The surface this binder covers lies on a transcriptional repressor from Cytophagales. It is a mixed one: a greasy strip along the target's helices, edged by polar and acidic loops. The binder is a 77-residue minibinder, and its third helix supplies most of the contact. Every structure and every binding effect described here was computed, not measured, so whether any of these designs really binds is unknown.

Target sequence: MNTDKLVGDLLHAHGLRKTQIRVEIIQQFMESDFGLRASEIINSLKANHDRVTVYRALNSFEENGIIHKASEDANGVKYALCGNECSSDHHEDTHAHFVCDECQNTFCLDDVKIPQPKVSDELTVNQVTFTINGICKECKA

Starting binder sequence: QPPKLPSEEEFDELFDEYVKNGKLDINKLDELLSLLEGLLKEYSFTFKGSDYTPRERRVIYNIFKAIYEKKEKKLNQ

Here is the predicted structure of the unmutated complex.
Amino acid sequence: MNTDKLVGDLLHAHGLRKTQIRVEIIQQFMESDFGLRASEIINSLKANHDRVTVYRALNSFEENGIIHKASEDANGVKYALCGNECSSDHHEDTHAHFVCDECQNTFCLDDVKIPQPKVSDELTVNQVTFTINGICKECKA
Amino acid sequence: QPPKLPSEEEFDELFDEYVKNGKLDINKLDELLSLLEGLLKEYSFTFKGSDYTPRERRVIYNIFKAIYEKKEKKLNQ
């Protein structure tokens, strides 16, 4: 299976040049069942890249709707691949994320639908998050 | 009025039904083919859904969404 080509098409569709670091980062998200921190991505890269380069790529992917923030705690942000829930122009989609209290793995609950909140027109909504904390299947065993 | 972008779930069903059965609702097929136009011209994308995992299909959906949004912005300019 050649994910390199699919990732290249994803980058091209979002107007981003195909570079080795961008391909490697997105491939890690495609290979993981769980959200990833920047530190996990840096440690898994084949080539040595500084933190600034990785954060710049992650920011670019988030701005373009390729990844989104799945959770944030004292240890930092976890990111996950976008499906329908992301837009470069809007933050109108909401979906649930599960965080395991034992292993800290974070993942999207695509089957859990959350209605958009109704707020005053005087307010600008930039993000809606819904987090479920519990024990995942693997830790439950 | 421009055609609606299918939801991720609707896309996945259309993708699976096309690959597995070789048959789609003709109205939904026209919508899917319209959204694929840019991909068929600029990308070496083969329509073999059985060769893609669910996560890869999510990426394909993201590609379609990005292309659709670019075409929609051009029409509104």

On the target, L6, L10 and M30 formed the greasy strip, with A13 and H14 at one end and L81 close to M30. The loops around G83 and N84 formed one border, and E85, D89 and D110 made it acidic. In the starting design, the binder's V59 and I63 lay against the greasy strip, R58 reached the acidic border, and Y61 sat over G83 and N84. This design was the first lead.

## Variant 1: K65Q

The substitution K65Q, on the binder's helix 3, left predicted binding about unchanged. K65 had hydrogen-bonded through its side chain to the backbone of the target's N84 and C86, whereas Q65 only grazed those two residues. The binder's K73 also lost its salt bridge with target D89, while Y52 settled against M1. Glutamine is polar but uncharged, and the K65 hydrogen bonds probably contributed little. The starting design stayed the lead.

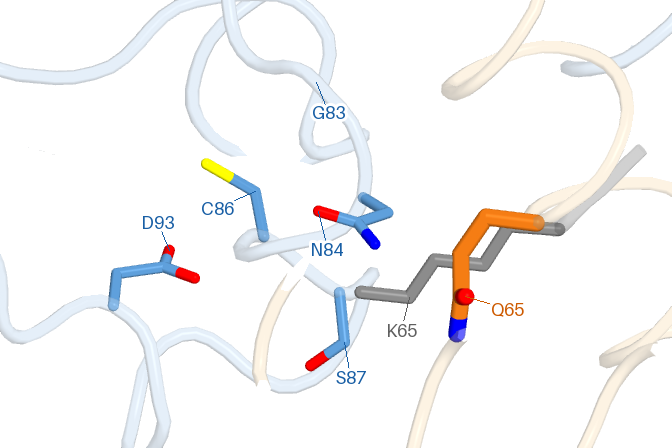
Close-up of K65Q, with the old side chain in gray, the new one in orange and target residues including G83, N84 and C86 in blue. Here and below, any dashes link polar atoms that lie close in one sampled model; the description keeps to bonds found in a majority of the models.

## Variant 2: N62K

With N62K, also on helix 3, the binder was less likely to bind, by the model. N62 had rested on the target's L10 and hydrogen-bonded to H14 and to the backbone of G65. The model could not place the variant with confidence, so K62 has no contacts to compare. A likely reason is that a long, charged side chain fits poorly beside greasy L10. N62 was kept.

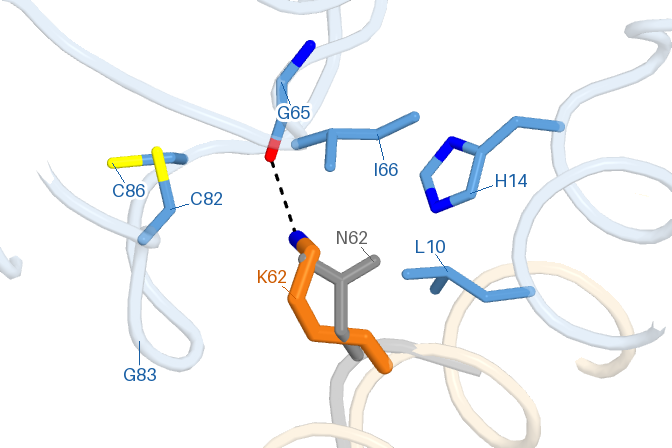
Close-up of N62K, with target residues L10, H14, G65 and C82 among those drawn.

## Variant 3: R55L + E56D + R58D + I67V

These four helix 3 substitutions together were predicted to weaken binding. In the lead, R55 packed against the target's M30 and L81 and formed a salt bridge with D33. E56 lay against M1, L6 and M30, R58 formed salt bridges with E85 and D110, and I67 made only slight contact with A13. No reliable pose came back for the variant. R58D may have hurt most plainly, since it set a negative charge facing E85 and D110, but the four effects cannot be separated. None was carried forward.

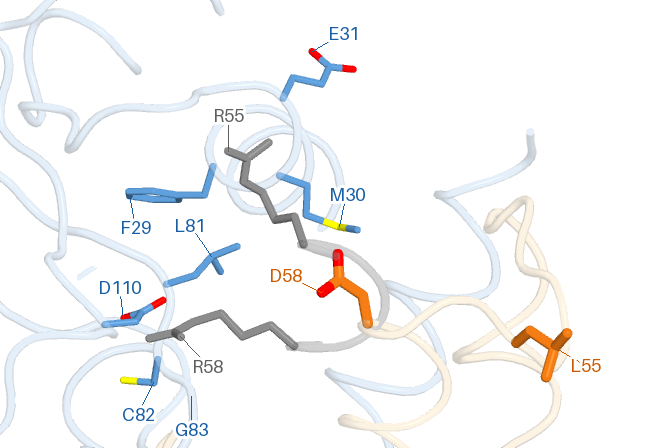
Close-up of R55L and R58D, the variant laid onto the earlier design's pose, with target residues including M30, L81, G83 and D110.

## Variant 4: Y43V + F45V + E56D + V59K

Predicted binding was reduced by this set, which spanned helix 2, a loop and helix 3. Y43 had packed against the target's D9 and H12, E56 against M1, L6 and M30, and V59 against L6, L10 and M30, while F45 had no steady partner. Again the variant's position was too uncertain to read. V59K put a charge where valine had met three greasy residues, a plausible cause, though the other substitutions may have shared in it. The starting design remained the lead.

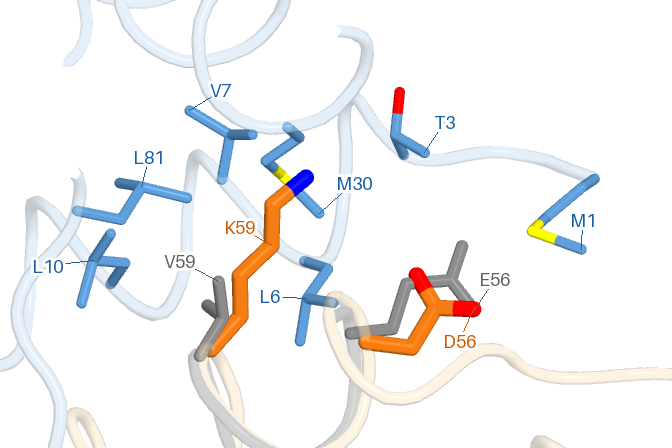
Close-up of V59K and E56D, the variant laid onto the earlier design's pose, with target residues including M1, L6, L10 and M30.

## Variant 5: E42K + R55Q

The pair E42K + R55Q was predicted to strengthen binding and became the current lead. Position 42, on helix 2, had no steady target contact before or after. On helix 3, Q55 kept R55's packing against the target's M30 and L81 and its hydrogen bond to the backbone of S32, but gave up the salt bridge with D33 and the hydrogen bond to M30's backbone. Uncharged glutamine may suit this partly greasy spot better than arginine, but E42K came with it, so the gain cannot be assigned to either.

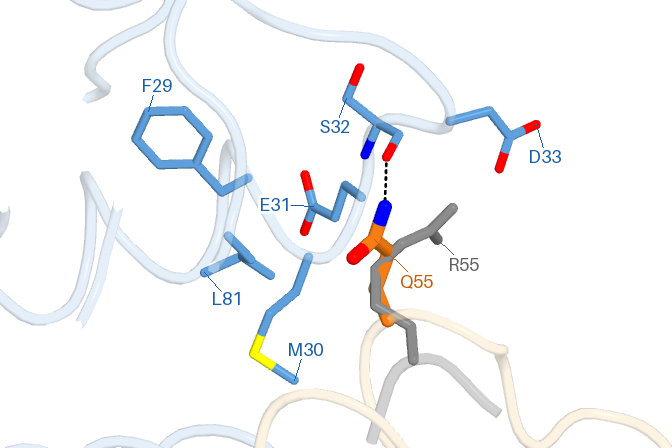
Close-up of R55Q, with target residues including M30, S32, D33 and L81.

## Variant 6: E8F + F45P + P54K + K71V

This combination made the binder more likely to bind, by the model, and all four substitutions were carried forward. In the lead it replaced, none of the four positions had a steady target contact. Afterward F8, on helix 1, packed against the target's M1 and L6, P45 lay against N84, and K54 formed a salt bridge with D110. V71 still touched nothing. An aromatic ring at position 8 suits greasy M1 and L6, which is one likely source of the gain, but the set was never split.

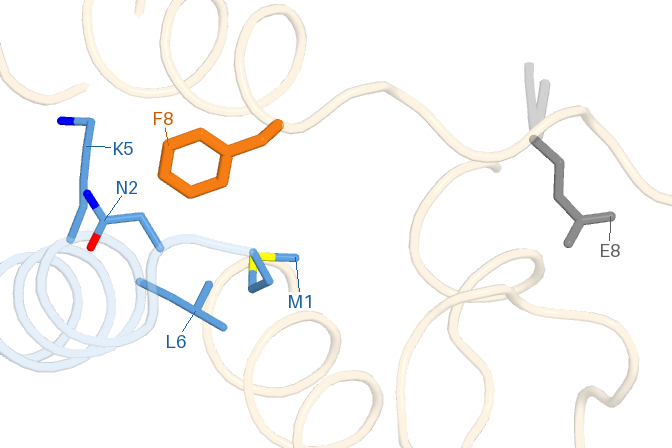
Close-up of E8F, the old binder laid onto the new pose, with target residues M1, N2, K5 and L6.

## Variant 7: K42E + K54P

Putting back the starting residues at two positions, K42E + K54P, brought no real change in predicted binding. Position 42 again had no steady contact, and P54 lost the salt bridge that K54 had made with the target's D110. That salt bridge therefore seems to have counted for little here, unless K42E offset its loss. The lead kept both lysines.

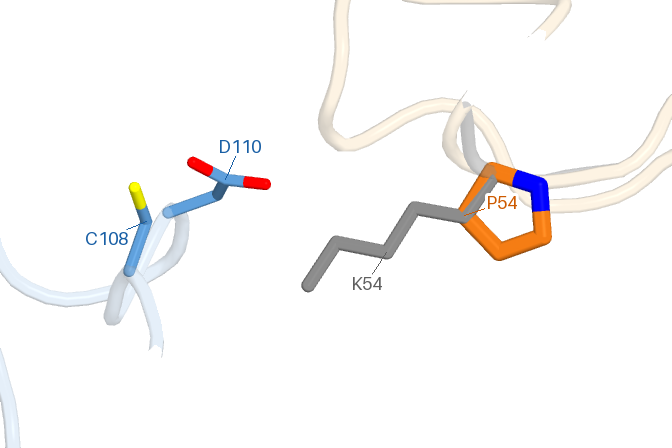
Close-up of K54P, with target residues C108 and D110.

## Variant 8: N62S

Predicted binding was improved by the single substitution N62S, which gave a new lead. N62 had packed against the target's L10 and hydrogen-bonded to H14 and to the backbone of G65 and C82. S62 kept only H14, bonding to it through both its side chain and its own backbone. So fewer contacts came with a better prediction. Serine's small size may ease the fit beside L10, in keeping with the poorer result for long, charged lysine at the same position.

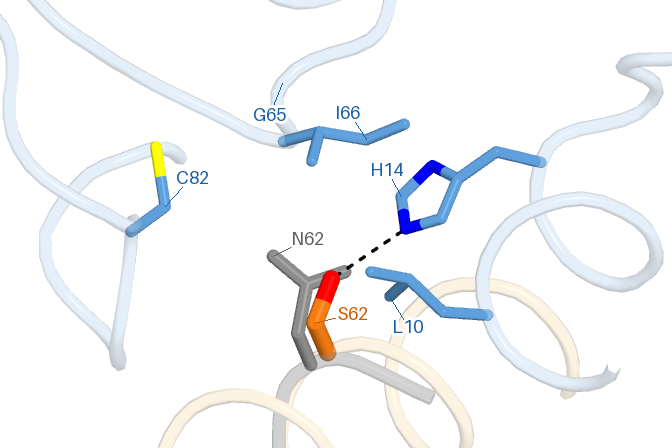
Close-up of N62S, with target residues including L10, H14, G65 and C82.

## Variant 9: F8V + Q55E + A66L + E69Q

Together, F8V, Q55E, A66L and E69Q were predicted to weaken binding by a large margin. In the lead, F8 packed against the target's L6, Q55 against M30 and L81, and A66 against A13 and H14, while E69 only brushed S88. The variant had no dependable pose. Q55E may have added a negative charge near D33, but any of the four could have been responsible. The lead stood.

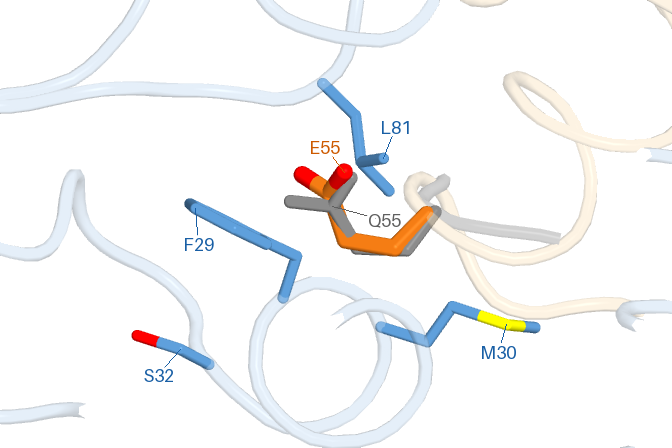
Close-up of Q55E, with target residues F29, M30, S32 and L81.

## Variant 10: E9I + A66Q

E9I + A66Q was less likely to bind than the current lead, by the model. I9 had only a glancing contact with the target's K5, as E9 had had with M1, and Q66 still packed against A13 and H14. The changes elsewhere were larger: the binder's F8 moved from L6 to D9, and its D12 lost a salt bridge with K5. Losing that pairing of opposite charges may have contributed. Neither substitution was kept.

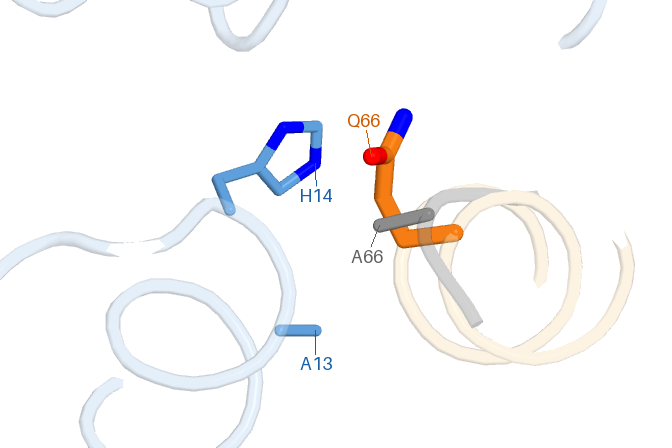
Close-up of A66Q, with target residues A13 and H14.

## Variant 11: E69K

On its own, E69K left the prediction about where it was. E69 had lightly touched the target's S88, and K69 lightly touched S87 instead. K54 also lost its hydrogen bond to the backbone of C108. Serines carry no charge, so reversing the charge opposite them probably had little to act on. E69 stayed in the lead.

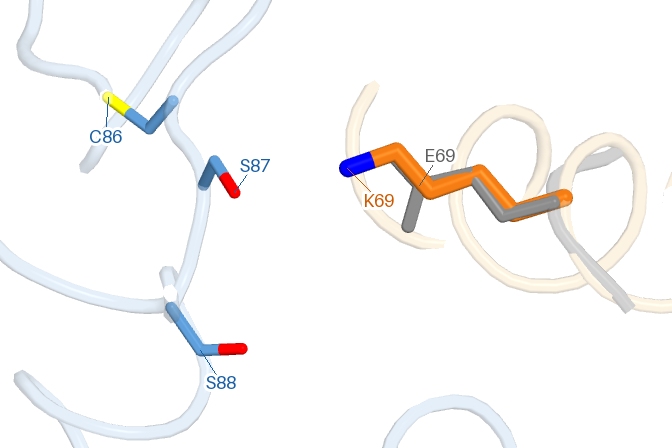
Close-up of E69K, with target residues C86, S87 and S88.

## Variant 12: S44N + Y61F

The pair S44N + Y61F was predicted to bind much more weakly. N44, in a loop, had no steady target contact, just like S44. Y61 had packed against the target's G83 and N84, and F61 kept only G83. Phenylalanine lacks tyrosine's hydroxyl and may suit polar N84 less well. The whole binder also shifted, and F8 left L6, so the loss cannot be pinned on one substitution. The lead was unchanged.

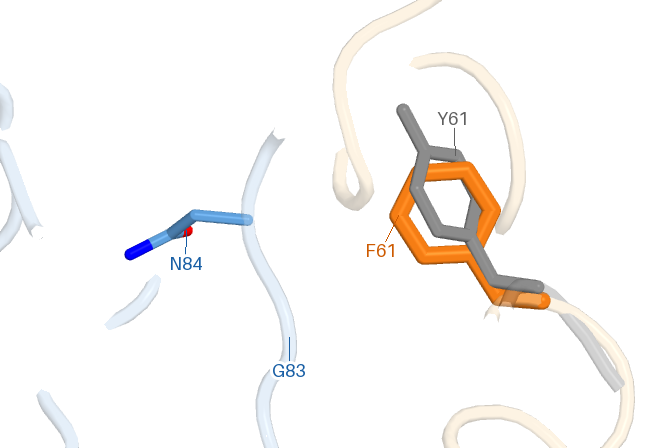
Close-up of Y61F, with target residues G83 and N84.

## Variant 13: T46Y + Y52V + R58Y + I63L

By the model, T46Y + Y52V + R58Y + I63L made binding far less likely. T46 had packed against the target's D110 and Y52 against M1, and both contacts went. Y58 still reached D110 with a hydrogen bond, but R58's salt bridges with E85 and D110 were gone. L63 stayed against D9 and L10, as I63 had. Losing a positive charge opposite two acids is a likely part of the cause, though the pose moved and four substitutions were mixed. None was adopted.

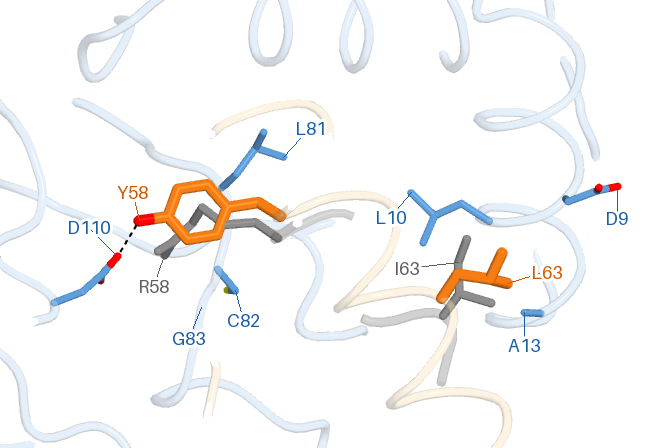
Close-up of R58Y and I63L, with target residues including D9, L10, L81, G83 and D110.

## Variant 14: K70V

K70V alone greatly reduced predicted binding. K70, near the end of helix 3, had hydrogen-bonded through its side chain to the backbone of the target's A13, and V70 had no steady contact. The binder shifted as well, losing F8's packing on L6 and D12's salt bridge with K5. Valine's side chain cannot form hydrogen bonds, which probably explains at least part of the loss. K70 was retained.

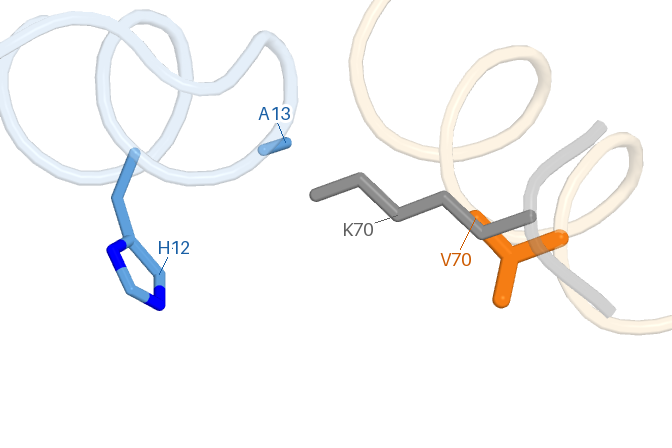
Close-up of K70V, with target residues H12 and A13.

## Variant 15: L33K + G38D + D51G + E69K

L33K + G38D + D51G + E69K was predicted to improve binding, and all four entered the lead. Positions 33 and 38, on helix 2, and 51, in a loop, had no steady target contact before or after. K69 lightly touched the target's S87, S88 and D89, where E69 had brushed only S88. A positive charge near D89 is favorable, but these faint contacts do not fully explain the gain, and E69K alone had changed little.

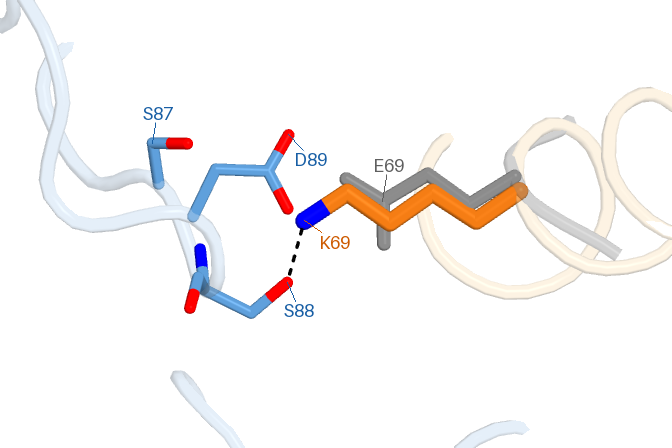
Close-up of E69K, with target residues S87, S88 and D89.

## Variant 16: K54R + E56D + R58K + I60F

A sharp drop in predicted binding came with K54R + E56D + R58K + I60F, all on helix 3. R54 kept K54's salt bridge with the target's D110 and its hydrogen bond to the backbone of C108, and D56 still packed against M1. K58 held on to L81's backbone but lost R58's salt bridge with D110. F60 now packed against L6, which I60 had barely reached. The lost salt bridge may have mattered, but the contacts do not account for so large a drop. The lead stayed.

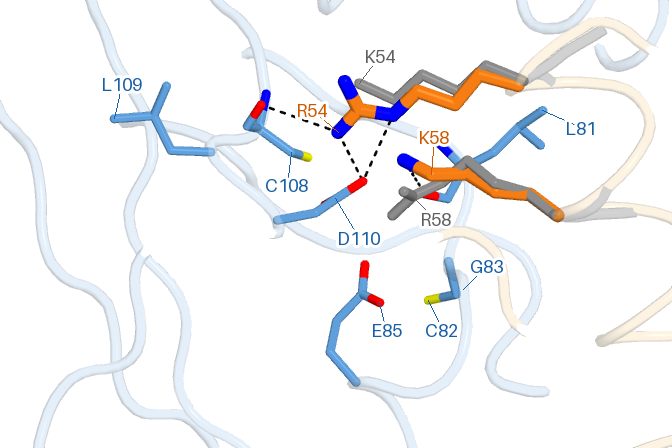
Close-up of R58K and K54R, with target residues including L81, G83, C108 and D110.

## Variant 17: T46R + Q55W + I63N + A66Q

T46R + Q55W + I63N + A66Q was, by the model, much less likely to bind. In the lead, T46 packed against the target's D110, Q55 against M30 and L81, I63 against D9 and L10, and A66 against A13 and H14. No trustworthy pose emerged to show what replaced them. I63N put a polar group beside greasy L10, which may have hurt, but the set cannot be untangled. None was kept.

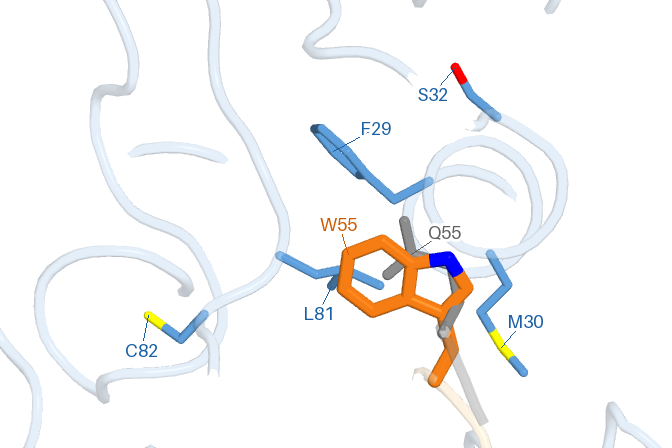
Close-up of Q55W, with target residues including M30, S32, L81 and C82.

## The final design

The best design was the lead set by L33K + G38D + D51G + E69K, which also carried E8F, E42K, F45P, P54K, R55Q, N62S and K71V. Its predicted binding was far better than that of the starting design, and its modelled interface was confident.

Final binder sequence: QPPKLPSFEEFDELFDEYVKNGKLDINKLDELKSLLEDLLKKYSPTFKGSGYTKQERRVIYSIFKAIYKKVEKKLNQ

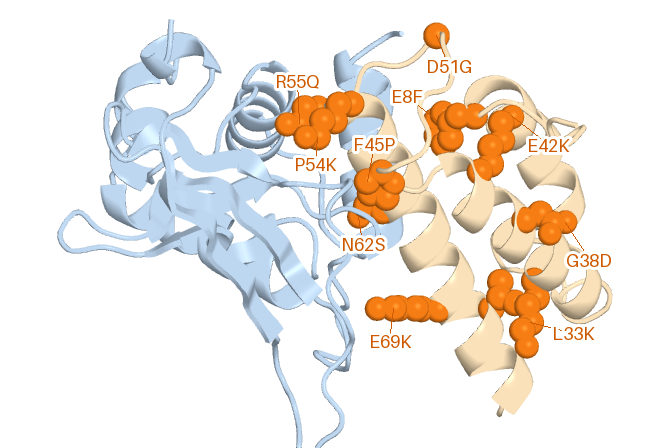
The whole final complex, with the target in pale blue, the binder in pale orange and the side chains that differ from the start as orange spheres.

## What this target wants from a binder

The predictions favor a third helix that lays small or greasy side chains along the target's strip of L6, L10, M30 and A13. V59, I63 and A66 did this in the final design, and every set that altered one of them lost ground, though always alongside other substitutions. Position 62 gave the cleanest lesson, because it was tested alone: small, polar serine was favored over asparagine, and long, charged lysine was disfavored.

At the edges, the predictions favor side chains that can form polar contacts. K70, which bonded to A13's backbone, was clearly worth keeping, since K70V alone cost a great deal. R58, facing acidic D110, looks best left as arginine, as aspartate, tyrosine and lysine all appeared in weaker sets. Y61 over G83 and N84 also looks worth keeping, on less certain evidence.

Glutamine at 55, against M30 and L81, and phenylalanine at 8, near L6, both arrived in improved sets, and their replacements came in weaker ones. Not every polar contact paid off: K65's hydrogen bonds and K54's salt bridge could go with little predicted change. What the predictions advise against is negative charge facing E85 and D110, charge buried against the greasy strip, and several contact residues changed at once.